Mutating an antibody Fv against a Chitinophagaceae response regulatory domain

The starting design is an antibody Fv, made of heavy-chain (HC) and light-chain (LC) variable domains. Its target is a response regulatory domain-containing protein from Chitinophagaceae.

Target sequence: MVTPDKIRKKILLAEDDPDDRGFFFQFLNNRADLVLLPPVENGEEVFEYLAKAHNGTFPDLIILDQNMPKCNGLQTLTILKNNIQYKKIPVFMYSTYTDDYLVKKSMQLGARSVLEKPFSPEGYHKMINEMLELI

Starting design: VH: QVQLVESGGGVVQPGRSLRLSCAASGFNVKDYMMHWVRQAPGKGLEWVALILVVEDQKYYADSVKGRFTISRDNSKNTVYLQVNTLRAEDTALYYCARLPLGFGVPNEDDDDYWGQGTLVTVSS VL: QSVLTQPPSVSAAPGQMVTISCSGSSSNSGLLGLSWYQHLPGTAPKLLIYDVSKRASGIPDRFSGSKSGTSVTLGITGLQTGDEADYYCGTLLVDTLTWVFGGGTKLTVL

Predicted structure:
């Protein structure tokens, strides 16, 4: 099933691990309902991206890994949700391990949800479909 | 123009309570993280409390945790600090402030806003 | 003892340059969003620099901020007698969602 470009969802991934960035792109790049924006590697780069974004490149949702240098996922989430310009952007945390602390803190700070990093192409599609249902 | 005006300070005995108010104009307090900061005589600035935009979550310095409560009333555009069980070391000039959070762009300019402060003196 | 460490004082002559350091004790992402404040006697504090290196509105370019490792530096060139004040660094500690100020640095212009 193919969706037209005008309803495609633009996704910004923040992830410092090149293998995880690679899997994300490799498994989702053929989705006609998505635009995978150029990924960034930490929270500072998220803010740099947002400062330059316009209608064609502004994300419909942001996915944050927790473990990133310079500005980690929770720090990034805190800043996004307490900034009048950015607080409306849906933000998802994803992590290899979704312990109770990460889930509780992320939801308190305004994350839309916290999800486990998938191990398979089918897992990536399931994860994204869950995110799309929540925006 | 943005303005913050604190009130409610005074001279009180140890163990008593006060409610400090911070009336804001020129912006809506519901849209920004708001702070209380104090300066005791002869000492530096000490952060006291903040209230987040998300769910009005509240955080405190260890020196006041359990005794002080920050809150806001969005209909009155006012931030409060309830200061309970006051001690001599709580004597200070109390400022209300809107401080930049980081890479965010503050409304209209890249600046902070402080009130002039309200003095709390705790003495017997 | 403060989480953010500043020298207690610095001094220089008018027209000269000074730097004031601010160091964190933590090795996490550190000092993202670190700000500098000038505090003149009898007034409220005033923001000089935010996000490490961005000048607040109306602040002249002789005030600057930079970062090296876990240390952030306020630079002031072309010192004027009116720059004599206390200077504080401040930041949000995101792990605890608490704010912190450094202990302050008294600048004397001789």
């Amino acid at each position: 099933m193919v969706t037209p470009d005008k309803i495609r969802k633009k996704i910004l991934l923040a992830e410092d691990d090149p293998d995880d960035r690679g899997f994300f792109f490799q498994f989702l790049n053929n989705r006609a309902d998505l635009v995978l924006l150029p990924p960034v590697e930490n929270g500072e780069e998220v803010f740099e991206y947002l400062a330059k974004a316009h209608n064609g490149t502004f994300p419909d949702l942001i996915i944050l890994d927790q473990n990133m240098p310079k500005c980690n996922g929770l720090q990034t989430l805190t800043i996004l949700k307490n900034n009048i310009q950015y607080k409306k952007i849906p933000v998802f945390m994803y992590s290899t391990y979704t312990d109770d602390y990460l889930v509780k803190k992320s939801m308190q700070l305004g994350a839309r949800s916290v999800l486990e990093k998938p191990f398979s192409p089918e897992g990536y599609h399931k994860m994204i479909n869950e995110m799309l249902e929540l925006i | 123009q943005v303005q913050l005006v604190e009130s409610g300070g005074g001279v009180v005995q140890p163990g008593r309570s006060l409610r400090l108010s911070c009336a804001a104009s020129g912006f809506n307090v519901k849209d920004y993280m708001m702070h209380w900061v104090r300066q005791a005589p002869g000492k530096g600035l000490e952060w006291v409390a903040l209230i987040l935009v998300v769910e009005d979550q509240k955080y405190y310095a260890d020196s006041v945790k359990g005794r002080f409560t920050i809150s806001r009333d969005n209909s009155k555009n006012t931030v409060y600090l309830q200061v309970n069980t006051l001690r001599a070391e709580d004597t200070a000039l109390y400022y209300c402030a809107r401080l930049p959070l980081g890479f965010g762009v503050p409304n209209e300019d890249d600046d902070d806003y402080w009130g002039q402060g309200t003095l709390v003196t705790v003495s017997s | 003892q403060s989480v953010l460490t500043q020298p207690p004082s610095v001094s220089a002559a008018p027209g000269q340059m000074v730097t004031i350091s601010c160091s964190g004790s933590s090795s996490n992402s550190g000092l993202l969003g670190l700000s500098w404040y000038q505090h003149l006697p009898g007034t409220a504090p005033k923001l000089l620099i935010y996000d490490v290196s961005k000048r607040a509105s109306g602040i002249p370019d002789r005030f600057s901020g930079s970062k090296s490792g876990t240390s952030v530096t306020l630079g002031i060139t072309g010192l004027q007698t009116g720059d004599e004040a206390d200077y504080y660094c401040g930041t949000l500690l995101v792990d605890t969602l608490t704010w912190v100020f450094g202990g302050g640095t008294k600048l004397t212009v001789l």

Every structure and effect on binding here comes from computation, not experiment. Numbering runs sequentially along each chain, and residues without an HC or LC label belong to the target.

At the start, HC Leu52 rests against Asn82, HC Val53 makes a backbone hydrogen bond to it, and HC Val54 lies against Lys81 and Leu109. In CDR-H3, HC Leu101 meets Ile79 and Asn82, HC Phe103 meets Phe47, and HC Val105 meets Gln85. LC Leu32 sits on Glu44 and LC Leu97 on Thr78. Each mutant is built from and compared with the working design, the best so far.

1. Introduce HC Val53Leu + HC Gln57Val + HC Val105Leu and you get a large decline in predicted binding. The two original valines contact Asn82 and Gln85, while HC Gln57 only grazes Leu109. The longer leucines may fit poorly, but the mutant cannot be placed reliably on the target, so the cause stays open.

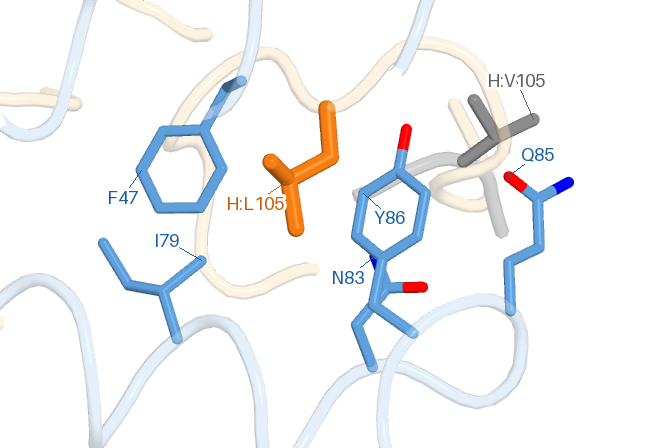
HC Val105Leu is overlaid on the earlier pose near Phe47, Ile79 and Gln85, with the old side chain gray, the new one orange and target residues blue. Here and below, any dashes link polar atoms that lie close in one sampled model; the discussion ignores those that don't recur across predictions.

2. The HC Met33Val mutant is expected to bind more strongly, and it becomes the working design. The methionine has no stable target contact, and the valine only brushes Asn82. Elsewhere, HC Val53 settles against Asn82 and LC Asp95 hydrogen-bonds to Gln75, although HC Val54 leaves Lys81. The benefit is probably indirect, with a shorter side chain letting the loops seat better.

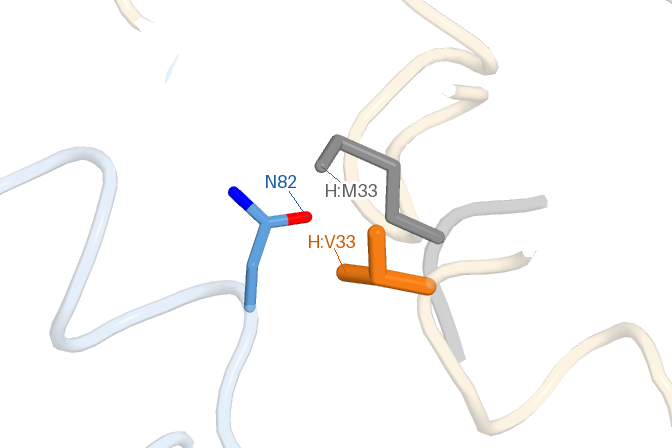
HC Met33Val is shown beside Asn82.

3. Per the calculations, HC Gln57Asp + HC Gly102Ala + LC Leu97Phe appears to boost binding, and all three are kept. HC Asp57 turns glancing contacts into a salt bridge with Lys105. HC Ala102 reaches Ile79, where glycine offered no side chain, and LC Phe97 covers Gln75 and Ile79 as well as Thr78. Charge pairing and added nonpolar surface are both plausible gains, but their shares cannot be separated.

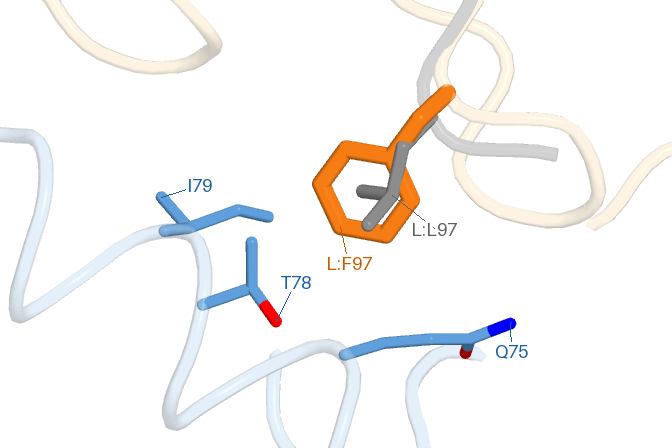
LC Leu97Phe is shown with Gln75, Thr78 and Ile79.

4. When introduced into this binder, HC Tyr32Lys + HC Val105Asn + LC Leu32Phe impairs predicted binding. HC Tyr32 lies against Ile84, which the lysine hardly reaches. HC Asn105 and LC Phe32 keep the old partners, Gln85 and Glu44. Losing an aromatic ring beside a hydrophobic side chain is the most visible explanation, though any of the three could contribute.

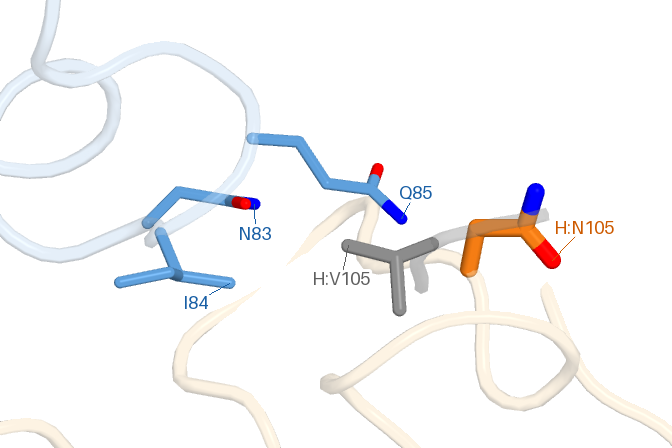
HC Val105Asn is shown with Asn83, Ile84 and Gln85.

5. Make HC Val33Ile + HC Phe103Lys + HC Asp110Pro and modelled binding falls steeply. HC Lys103 forms salt bridges with Glu44 and Glu48, but gives up the phenylalanine's packing against Phe47 and Ile79 and its backbone hydrogen bond to Asn83. HC Ile33 presses closer to Asn82, while HC Pro110 and the unchanged HC Val105 lose contact with Gln85. Salt bridges may be poor compensation for hydrophobic packing, since charged groups must shed water to pair.

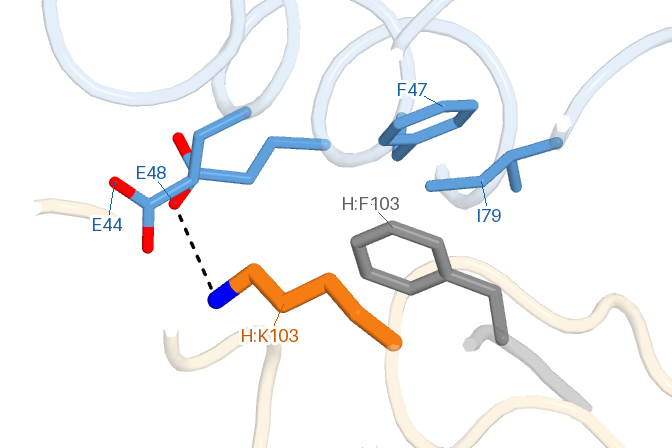
HC Phe103Lys is shown among Glu44, Phe47, Glu48 and Ile79.

6. The LC Lys54Phe + LC Val94Tyr + LC Asp95Tyr mutant is predicted to bind more weakly than the working design. LC Val94 holds Gln75 through packing and a backbone hydrogen bond, whereas the tyrosine lies against Glu44, Lys70 and Cys71 and hydrogen-bonds to Glu44. LC Phe54 loses a faint contact with Ala51, and LC Tyr95 only skims the surface. The new contacts may not repay the loosened hold on Gln75.

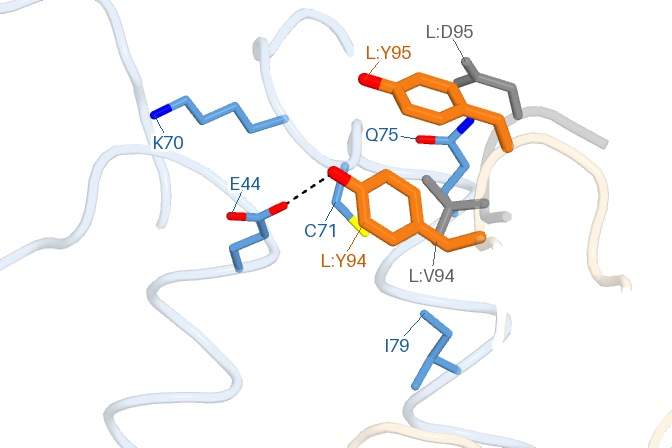
LC Val94Tyr + LC Asp95Tyr is shown with Glu44, Lys70, Cys71 and Gln75.

7. In the model, HC Leu52Asn + HC Val54Lys + LC Val94Trp appears to compromise binding severely. Two nonpolar neighbors of Asn82 become polar or charged, and a bulky ring replaces the valine at Gln75. Either site could suffer, but no dependable complex emerges to show the new contacts.

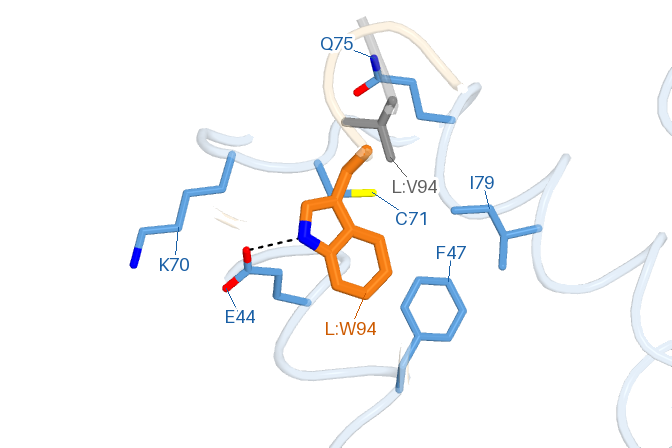
LC Val94Trp is shown near Glu44, Lys70 and Gln75.

8. Placed in the working design, HC Val54Met + LC Leu32Tyr + LC Lys54Trp weakens computed binding. HC Met54 keeps Lys81 and Asn82 but loses Leu109, and the salt bridge from HC Asp57 to Lys105 disappears. Both LC positions keep their contacts, which suggests that the longer methionine unsettles CDR-H2.

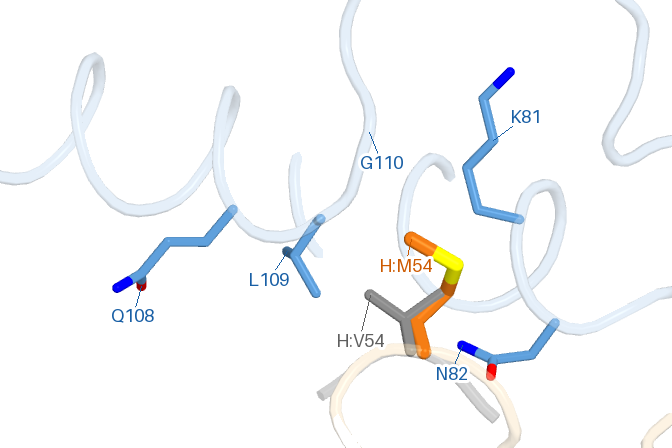
HC Val54Met is shown with Lys81, Asn82 and Leu109.

9. Introduce HC Asp109Glu and you get essentially no shift in predicted binding. Neither side chain engages the target steadily, and the charge is the same. The working design keeps its aspartate.

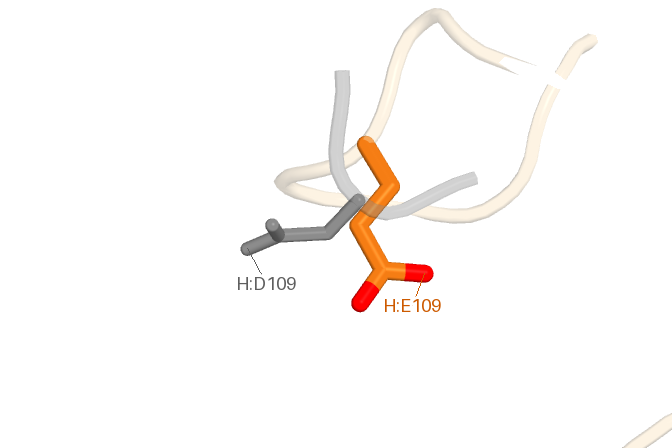
HC Asp109Glu is shown with no target residue close enough to draw.

10. The HC Leu52Val + HC Leu101Met + LC Val94Glu mutant is expected to bind far more weakly. The original residues rest on Asn82, Ile79 and Gln75, respectively, so contacts in three loops are altered together. The mutant's position on the target is too uncertain to assign blame.

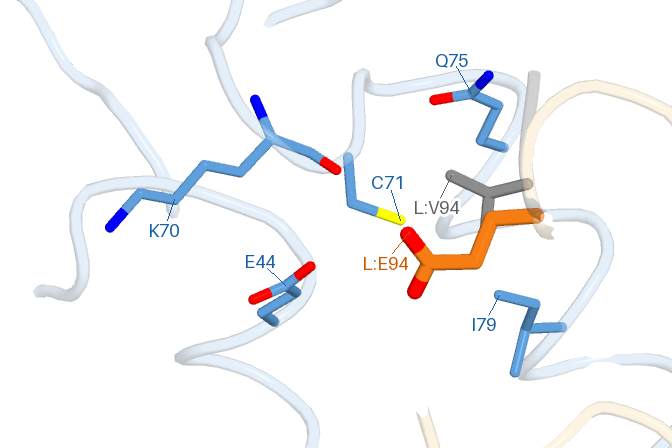
LC Val94Glu is shown near Glu44, Lys70 and Gln75.

11. By the calculations, HC Val33Thr + HC Leu101His + LC Leu32Arg appears to cut binding sharply. HC His101 sits on Asn83 instead of Ile79, and LC Val94 loses its backbone hydrogen bond to Gln75. HC Thr33 still grazes Asn82, and LC Arg32 gains a salt bridge with Glu48 that does not rescue the mutant. A polar ring probably suits Ile79 less well than leucine does.

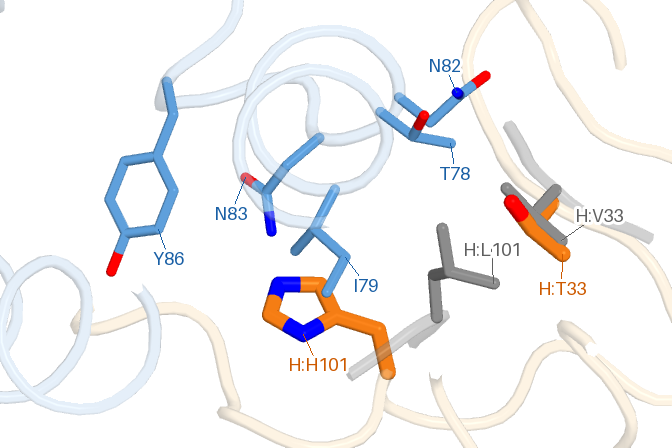
HC Leu101His + HC Val33Thr is shown with Ile79, Asn82 and Asn83.

12. When introduced together, HC Val33Met + HC Leu101Ile + LC Val94Ser greatly impairs modelled binding. HC Ile101 also trades Ile79 for Asn83, suggesting that shape matters here as well as hydrophobicity. LC Ser94 keeps only a light touch on Gln75, without the hydrogen bond. HC Met33 still brushes Asn82, but reverses an earlier favorable mutation.

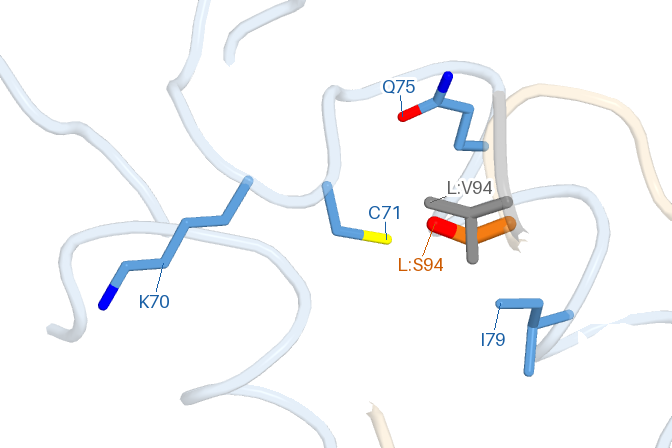
LC Val94Ser is shown with Lys70, Cys71 and Gln75.

13. Make HC Asn107Thr + HC Asp109Glu + HC Asp110Asn and predicted binding improves, so all three join the working design. HC Asn107 and HC Asp110 only graze Gln85. In the mutant, HC Thr107 rests on His54, while HC Asn110 lies against Ile84 and Gln85 and hydrogen-bonds to the latter. HC Val105 shifts its packing from Gln85 to Ala51 and His54, HC Val33 closes on Asn82, and LC Phe97 leaves Ile79. HC Glu109 hardly reaches Ile84 and was neutral alone, so the other two mutations probably matter more.

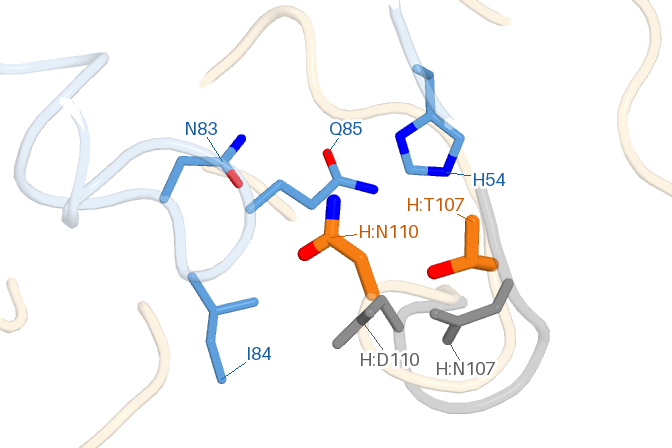
HC Asp110Asn + HC Asn107Thr is shown with His54, Ile84 and Gln85.

14. The HC Tyr32Phe + HC Val54Lys + LC Leu32Tyr mutant is predicted to bind much more weakly. HC Lys54 merely skims Gln108 and Leu109, losing the valine's packing and its backbone hydrogen bond to Asn82, perhaps through repulsion by Lys81. HC Phe32 keeps Ile84, and LC Tyr32 leaves Glu44 while hydrogen-bonding to Glu48. CDR-H3 also loses some packing at Glu44 and His54.

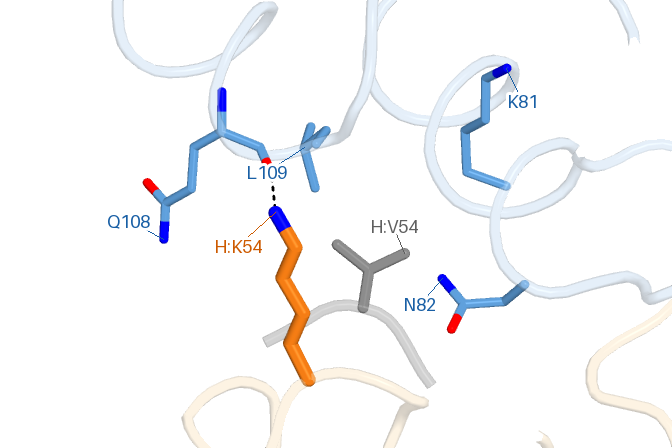
HC Val54Lys is shown with Lys81, Asn82, Gln108 and Leu109.

The best design is mutant 13, with far better predicted binding than the start and a confidently modelled interface. It carries HC Met33Val + HC Gln57Asp + HC Gly102Ala + HC Asn107Thr + HC Asp109Glu + HC Asp110Asn + LC Leu97Phe.

Final design: VH: QVQLVESGGGVVQPGRSLRLSCAASGFNVKDYVMHWVRQAPGKGLEWVALILVVEDDKYYADSVKGRFTISRDNSKNTVYLQVNTLRAEDTALYYCARLPLAFGVPTEENDDYWGQGTLVTVSS VL: QSVLTQPPSVSAAPGQMVTISCSGSSSNSGLLGLSWYQHLPGTAPKLLIYDVSKRASGIPDRFSGSKSGTSVTLGITGLQTGDEADYYCGTLLVDTFTWVFGGGTKLTVL

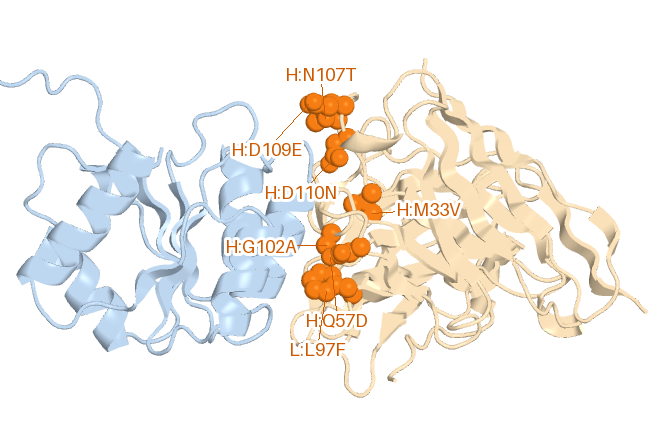
The final complex shows the target in pale blue, the binder in pale orange and side chains changed from the start as orange spheres.

The predictions favor a binder that covers Ile79 and Phe47 with well-fitted nonpolar side chains, here HC Leu101, HC Ala102 and HC Phe103. Around Asn82 they favor the aliphatic set of HC Val33, HC Leu52, HC Val53 and HC Val54, with backbone hydrogen bonds intact. LC Val94 and LC Phe97 suit Gln75, and an aromatic ring at HC position 32 suits Ile84. Polar residues fit where they have partners: HC Asp57 with Lys105, HC Thr107 with His54, and HC Asn110 with Gln85.

The predictions argue against long or positively charged side chains at HC position 54, replacing HC Leu101 or LC Val94, and trading hydrophobic packing for salt bridges to Glu44 and Glu48. Most of these preferences are inferred from combined mutations, and only the benefit of HC Met33Val is seen in isolation.